The site considered here, on a DUF768 domain-containing protein from an unclassified Mesorhizobium, mixes aromatic rings, charged side chains and exposed backbone on a largely helical surface. A binder has to cover the nonpolar parts while compensating the polar groups for the water they lose.

Target sequence: MTREEAEQGVRYFCTKWAEERGLPHQPENPRFSDFFSWLEQKSPGNLKFRSSTSVRDDVERWLIDEFKQGRRY

Starting nanobody (VHH), 119 residues: QLQLVESGGGLVQPGGSLRLSCEASGFTFSIAVMYWYRQAPGKQRELVAFINDVGNTKYADSVKGRFTISRDNAKNTVYLQMNSLRPEDTAIYYCVTDAFPNGKWGEYWGKGTPVTVSS

Here is the predicted structure of the unmutated complex.
Amino acid sequence: MTREEAEQGVRYFCTKWAEERGLPHQPENPRFSDFFSWLEQKSPGNLKFRSSTSVRDDVERWLIDEFKQGRRY
Amino acid sequence: QLQLVESGGGLVQPGGSLRLSCEASGFTFSIAVMYWYRQAPGKQRELVAFINDVGNTKYADSVKGRFTISRDNAKNTVYLQMNSLRPEDTAIYYCVTDAFPNGKWGEYWGKGTPVTVSS
């Protein structure tokens, strides 16, 4: 899939992951490694896209952005 | 447009077997996560099983060892083989997917197929 399609999919699954675990809409400190492992189990095909850095780094950035860690600096 | 069409439900005696099918269209089936959910009268719906795009599966504890989910990507079809059926398996069984028809991710439900296990 394209990187744009994968980003939309990852953001969709962030919401589903939070809902399945009863997390708030914007959890203060989402655990990236837990989300990534869950996504690998749910939809590994959503992780098959071309990245200029790495798939894992892109997914981590999208997770943080989707949940808005709330930290300003 | 996305469609999920379940079939194979019916009336069966305890200890019997049924095989449910779900034919899918309108999305890229080969990368989709496919689920079976069920809902008994007066109860909340519950996950029965899912199968991801690489064929890995997960089951509810109540059906482990009795039910098997499988998929055939050439036929855009997911199956649920239900063995050793019990009255508590009576429910409407739904085919469900997380998919992105036309690039829009969402959760999509079939209309369901009723299963009744009764002596």
């Amino acid at each position: 899939m394209t990187r744009e399609e994968a980003e939309q999919g990852v953001r969709y699954f962030c919401t589903k992951w939070a809902e399945e675990r009863g997390l708030p809409h914007q959890p203060e400190n989402p655990r990236f490694s837990d989300f990534f492992s869950w996504l690998e189990q749910k939809s590994p095909g959503n992780l098959k896209f071309r990245s200029s850095t790495s798939v894992r780094d892109d997914v981590e950035r999208w997770l943080i952005d989707e949940f808005k860690q709330g930290r300003r600096y | 447009q996305l469609q999920l069409v379940e079939s194979g439900g019916g009336l069966v005696q305890p200890g019997g077997s049924l095989r449910l099918s779900c034919e899918a269209s309108g999305f890229t089936f080969s990368i989709a996560v496919m689920y079976w959910y069920r809902q008994a009268p007066g109860k909340q719906r519950e996950l029965v099983a899912f199968i991801n795009d690489v064929g890995n599966t997960k089951y509810a504890d109540s059906v482990k060892g009795r039910f098997t989910i499988s998929r055939d990507n050439a036929k855009n079809t997911v199956y649920l083989q239900m063995n050793s059926l019990r009255p508590e398996d009576t429910a409407i069984y739904y085919c469900v997917t997380d998919a992105f028809p036309n690039g829009k991710w969402g959760e999509y439900w079939g209309k369901g197929t009723p299963v009744t296990v009764s002596s």

All structures and effects on binding are a prediction model's estimates, not measurements. Numbering runs sequentially along each chain and follows no antibody scheme. Each candidate is made from the baseline, the best design so far, and its substitutions are carried forward only if it improves on that design.

The first candidate carries V54D in CDR2, where the binder's Val54 rests against target Pro44. With this substitution, binding is expected to stay level with the baseline. Asp54 keeps the proline contact and adds a salt bridge to target Lys48, while binder Gly106 loses a backbone hydrogen bond to target Tyr12. The new ion pair may do little more than repay its cost in desolvation.

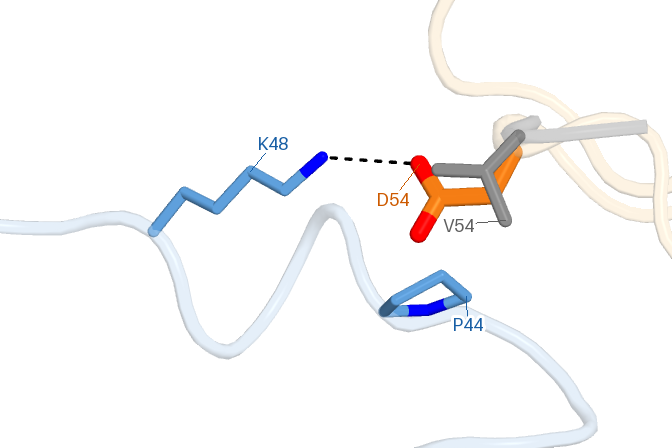
V54D beside target Pro44 and Lys48, with the old side chain in gray, the new one in orange and target residues in blue. Here and below, any dashes link polar atoms that lie close in one sampled model; only those that persist from model to model count as bonds in the text.

W105F+G106S+E107K alters a stretch of CDR3. Trp105 lies across target Gln8, Gly9, Tyr12 and Phe13, the backbones of Gly106 and Glu107 hydrogen-bond to Tyr12, and Glu107 pairs with target Lys16. Engagement with the target is predicted to fade sharply. The variant cannot be placed reliably. A smaller ring and a positive charge facing Lys16 are both plausible causes.

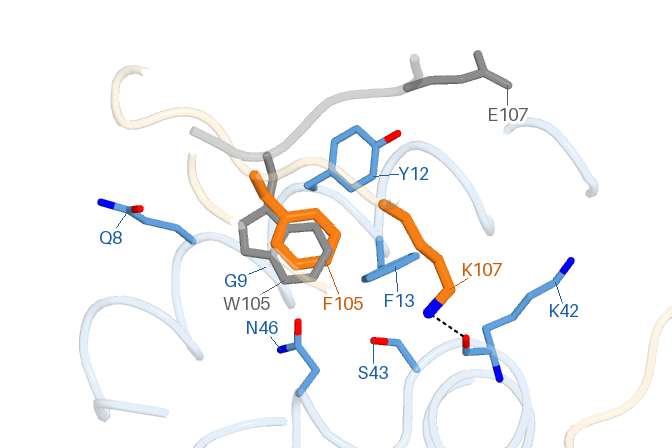
W105F and E107K, with target residues including Gln8, Gly9, Tyr12 and Phe13.

D98Q+K104L+E107M also falls in CDR3. Asp98 and Glu107 each hydrogen-bond to target Tyr12 and form a salt bridge with target Lys16, while Lys104 grazes target Gln8. Predicted affinity is much worsened. No dependable binding geometry emerges. Removing the acidic partners of Lys16 is a likely cause, although no substitution is isolated.

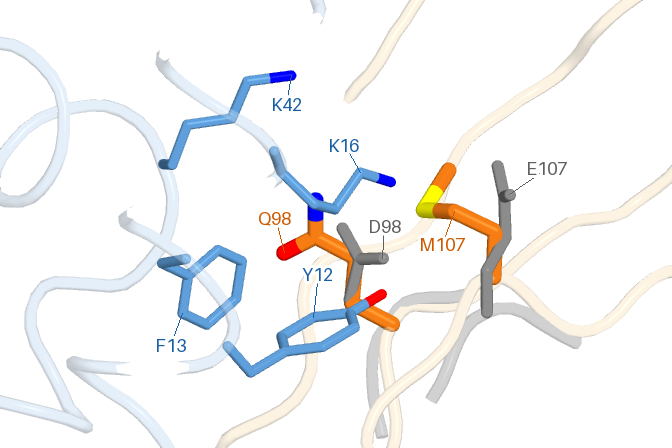
D98Q and E107M overlaid on the baseline pose, with target Tyr12, Phe13, Lys16 and Lys42.

N52Y replaces a CDR2 asparagine that hydrogen-bonds to the backbone of target Gln41 and lies against target Pro44. Applied to this binder, it is predicted to be detrimental to binding. The placement of the variant is uncertain. Tyrosine is probably too bulky to reproduce the short amide's approach to the target backbone.

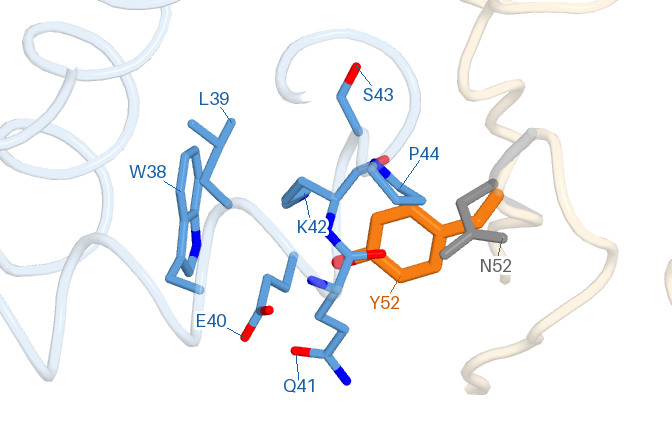
N52Y overlaid on the baseline pose, with target residues Trp38 through Pro44.

I31L moves the branch point of a CDR1 side chain that only brushes target Met1 and Ser43. The prediction is a better binder, which becomes the baseline. Leu31 makes only marginal contact with Met1, so the contacts do not explain the gain.

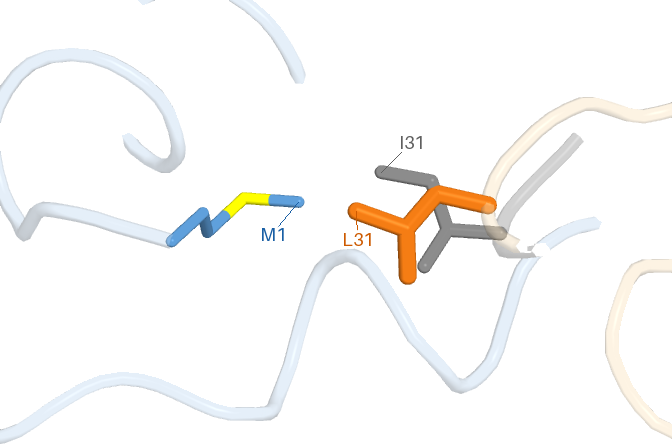
I31L next to target Met1.

L31V+D98S+G103R changes Leu31, near target Met1; Asp98, which engages target Tyr12, Phe13 and Lys16; and CDR3 Gly103, which skims target Glu5 and Gln8. The variant is expected to bind worse. Val31 has no persistent contact, and Ser98 retains Tyr12 and Phe13 but loses Lys16. Arg103 gains a salt bridge to Glu5, which apparently does not make up for these losses.

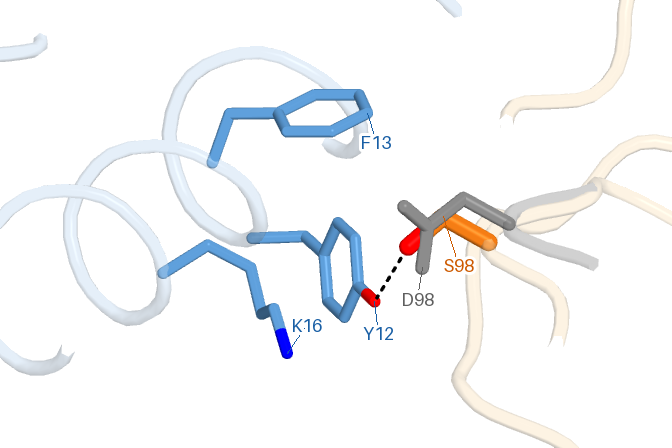
D98S with target Tyr12, Phe13 and Lys16.

V33P replaces a CDR1 valine that sits against target Lys42 and Ser43. Once it is introduced, binding is expected to increase greatly, and this candidate becomes the baseline. Pro33 retains only Ser43, but binder Leu31 now settles onto target Met1 and Gly45, and binder Asp53 forms a salt bridge with target Lys48. Binder Asp98 loses its packing against target Lys16. Proline restricts the backbone and may hold CDR1 in a shape that positions nearby residues better.

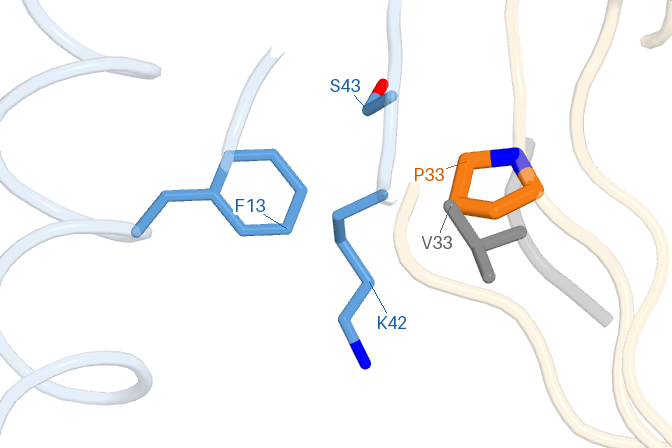
V33P with target Phe13, Lys42 and Ser43.

A32S adds a hydroxyl at a CDR1 position with no lasting target contact. Modelled engagement remains steady. Ser32 likewise stays clear of the target, which probably explains the tolerance, and a backbone hydrogen bond gained between binder Gly106 and target Tyr12 brings no evident benefit.

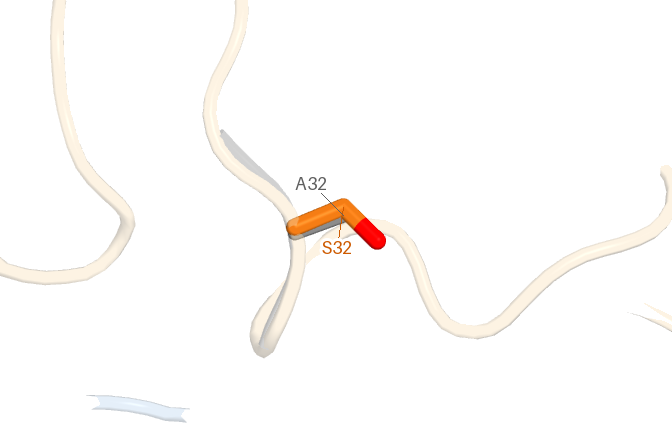
A32S, with no target residue near enough to draw.

N56S shortens a CDR2 residue that lightly touches target Gln41. Predicted affinity is maintained. Ser56 makes the same glancing contact, suggesting that either small polar side chain serves at this edge of the interface.

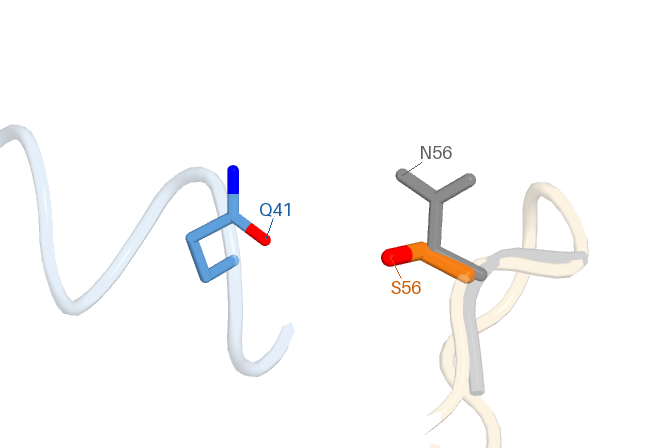
N56S beside target Gln41.

P33V+N52E+G106R replaces Pro33, which rests on target Ser43; Asn52, which contacts target Gln41 and Pro44; and Gly106, now only grazing target Tyr12. The combination is predicted to be strongly detrimental to binding. The binder shifts: Glu52 has no stable partner, Leu31 leaves target Met1 and Gly45, and binder Tyr35 and Tyr37 reach target Glu20 and Glu19, respectively. Reversing the proline substitution probably contributes, as may losing the asparagine's hydrogen bond.

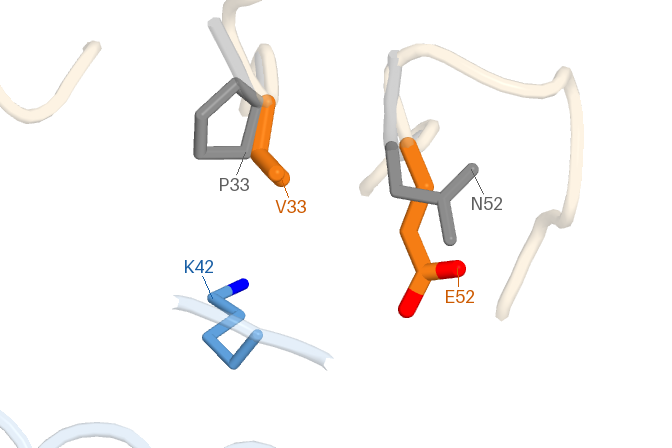
N52E and P33V near target Lys42, with the baseline binder overlaid on the new pose.

In L31I+N56S+E107R, the outgoing Leu31 covers target Met1 and Gly45, Asn56 borders target Gln41, and Glu107 engages target Tyr12 and Lys16. The computed result is a much worse binder. Ile31 keeps Met1 and gains a backbone hydrogen bond to target Ser43, but loses Gly45. Arg107 keeps its backbone bond to Tyr12 without the salt bridge, and binder Asp53 and Asp98 also lose their ion pairs. Charge reversal beside Lys16 and the altered shape at position 31 may both contribute.

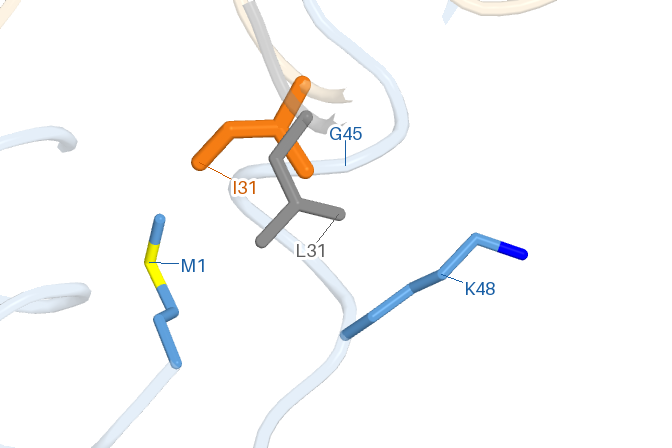
L31I with target Met1, Gly45 and Lys48.

G55D places an acid at a CDR2 glycine that makes no consistent contact. The variant is predicted to bind about equally well. Asp55 finds no partner on the target, so its charge presumably stays in solvent.

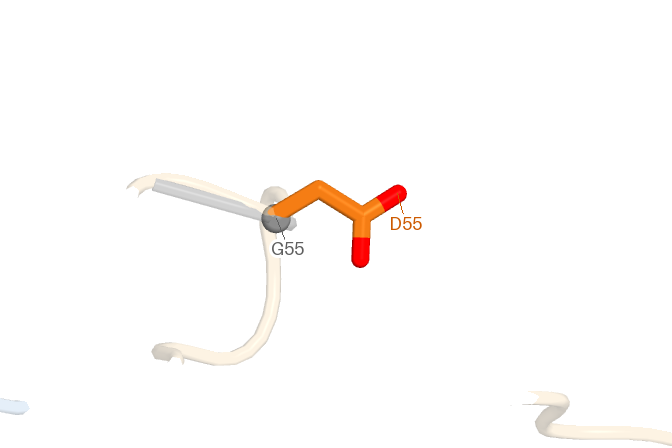
G55D, with no target residue within drawing range.

W105M removes an indole that, in this baseline, spans target Met1, Gln8, Gly9, Tyr12, Phe13 and Asn46 and hydrogen-bonds to the backbone of target Glu5. With methionine in place, binding is expected to stay level with the baseline. Met105 still covers Gly9, Tyr12 and Phe13, and binder Phe100 picks up Gln8. Nonpolar coverage of this central patch may matter more than the indole's outlying contacts.

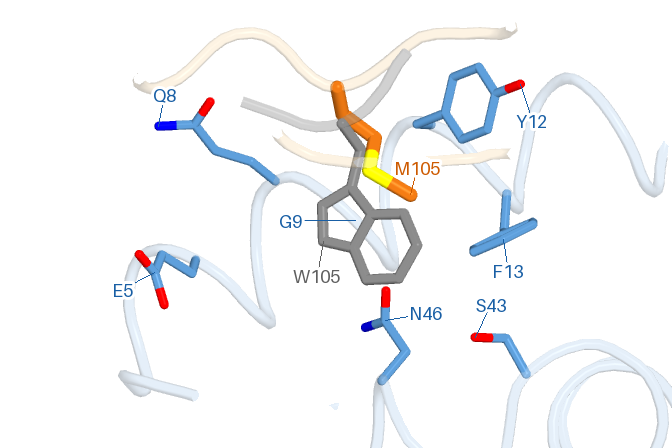
W105M with target residues including Glu5, Gln8, Gly9, Tyr12, Phe13 and Asn46.

L31Q puts an amide in place of the leucine lying on target Met1 and Gly45. Engagement is predicted to fade. Gln31 merely brushes target Ser43, and binder Trp105 loses contact with target Met1 and Asn46. A polar tip probably suits the methionine and glycine surface poorly.

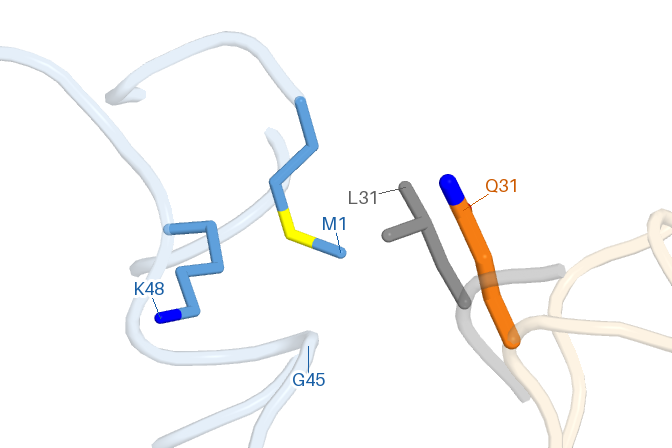
L31Q with target Met1, Gly45 and Lys48.

D53S+K58G+G106A replaces Asp53 of CDR2, which touches target Pro44, hydrogen-bonds to the backbone of target Gly45 and pairs with target Lys48. Binder Lys58 and Gly106 only skim target Gln41 and Tyr12, respectively. Computed affinity is greatly worsened. Ser53 preserves the hydrogen bond alone, Gly58 has no steady contact, Ala106 stays marginal, and binder Phe50 moves from target Lys42 to Gln41. The lost salt bridge is a plausible cause, but adding and removing glycines could also reshape the loops.

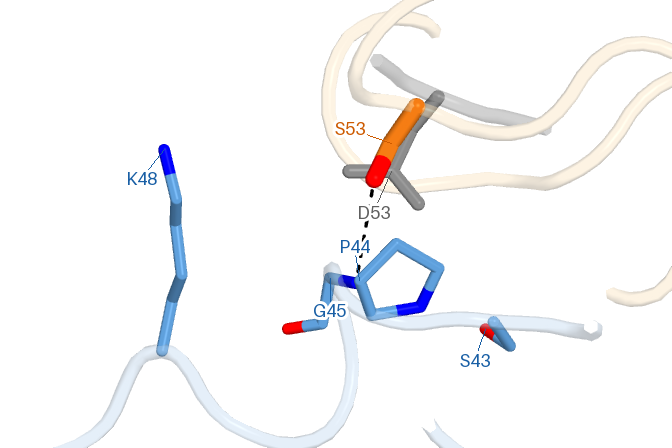
D53S with target Ser43, Pro44, Gly45 and Lys48.

A32S+V54D+P101A makes one substitution in each CDR. Val54 lies against target Pro44, whereas Ala32 and Pro101 have no regular target contact. Together these are predicted to be beneficial for binding, and all are carried into the baseline. Asp54 keeps Pro44 and joins binder Asp53 in pairing with target Lys48, while Ser32 and Ala101 stay off the target. A32S and V54D are each neutral alone on earlier baselines, and P101A is untested alone, so the gain cannot be assigned to any one of them.

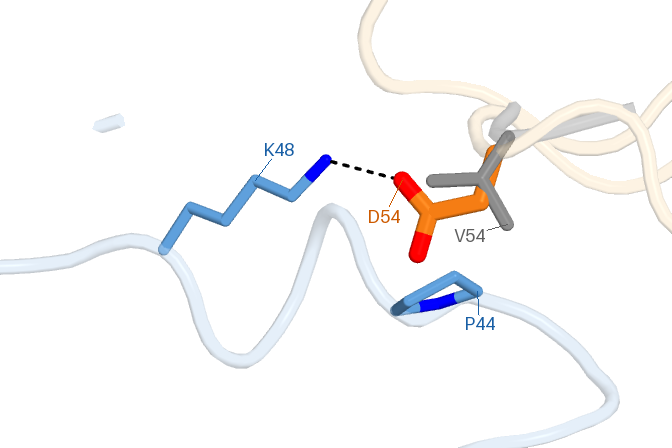
V54D with target Pro44 and Lys48.

L31N+D98E+F100L changes Leu31, on target Met1 and Gly45; Asp98, on target Tyr12, Phe13 and Lys16; and CDR3 Phe100, on target Glu5. The prediction is a far worse binder. Asn31 makes only faint contacts, while Leu100 still reaches Glu5. Glu98 pairs with target Lys42 instead of Lys16, and binder Glu107 loses its backbone bond to Tyr12. Weaker packing at position 31 and a redirected, longer acid may share responsibility.

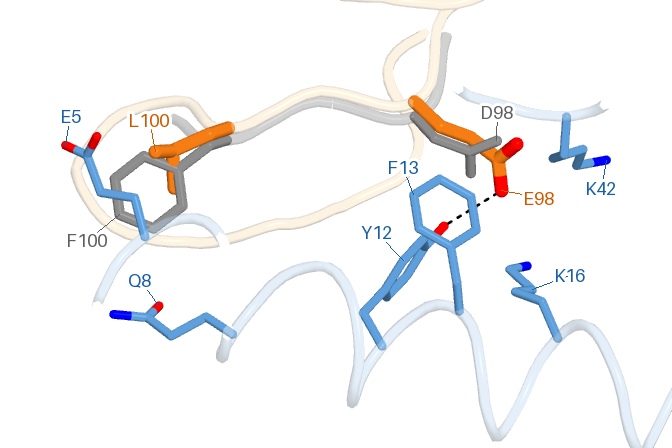
D98E and F100L with target Glu5, Gln8, Tyr12, Phe13, Lys16 and Lys42.

L31I, on its own, restores the starting residue where leucine contacts target Met1 and Gly45. The variant is expected to bind much worse. Ile31 trades that packing for a backbone hydrogen bond to target Ser43. Binder Pro33 and Tyr35 gain contacts with target Lys42, but binder Asp53, Phe100 and Trp105 lose target Lys48, Glu5 and Met1, respectively. Since the two isomers are similarly hydrophobic, branching next to the backbone probably changes how the loop seats.

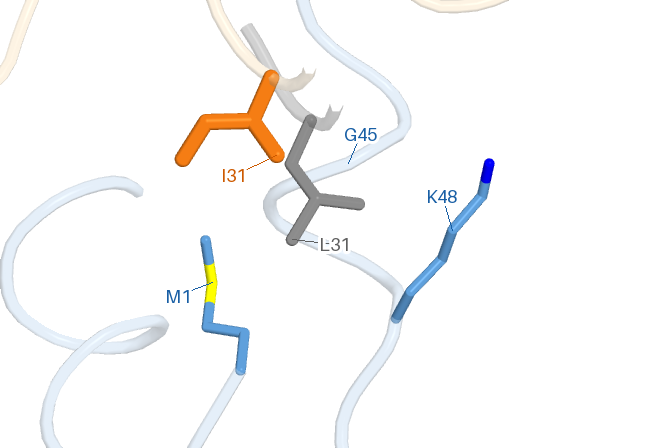
L31I beside target Met1, Gly45 and Lys48.

G106L adds a bulky side chain to a CDR3 glycine whose backbone, in this baseline, hydrogen-bonds to target Tyr12. With this substitution, binding is expected to decrease. Leu106 loses the bond and only grazes Tyr12, perhaps because leucine cannot readily adopt the glycine's backbone conformation.

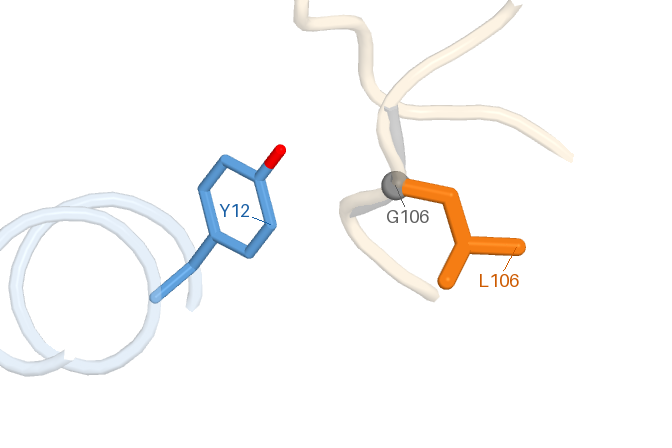
G106L next to target Tyr12.

The best design overall carries I31L+A32S+V33P+V54D+P101A. It is predicted to bind far better than the starting nanobody, with moderate confidence in the modelled interface.

Final sequence: QLQLVESGGGLVQPGGSLRLSCEASGFTFSLSPMYWYRQAPGKQRELVAFINDDGNTKYADSVKGRFTISRDNAKNTVYLQMNSLRPEDTAIYYCVTDAFANGKWGEYWGKGTPVTVSS

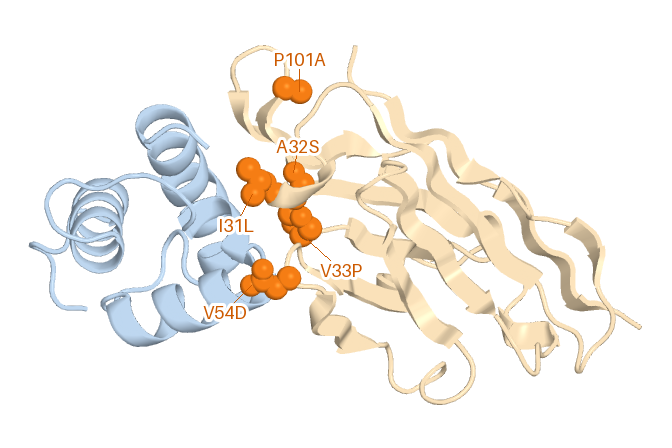
The final complex, with the target in pale blue, the binder in pale orange and side chains that differ from the start as orange spheres.

For this target, the predictions favor a CDR1 with leucine at position 31, against target Met1 and Gly45, and proline at 33, against target Ser43. Single substitutions support both choices. In CDR2, they favor a compact asparagine at 52 for the backbone of target Gln41 and aspartates at 53 and 54 facing target Lys48, although Asp54 improves the prediction only as part of a combination. Binder Tyr35 and Phe50 lie against target Lys42 but are never varied.

In CDR3, the favored arrangement has Asp98 and Glu107 around target Tyr12 and Lys16, a large nonpolar residue at 105 (tryptophan or methionine) over target Gly9, Tyr12 and Phe13, and glycine at 106. Binder positions 32, 55 and 56 tolerate the small polar residues tried. The predictions argue against β-branched or polar residues at 31 and bulky ones at 52 or 106. They also disfavor replacing the acids at 53, 98 and 107, though that evidence comes entirely from candidates with several substitutions.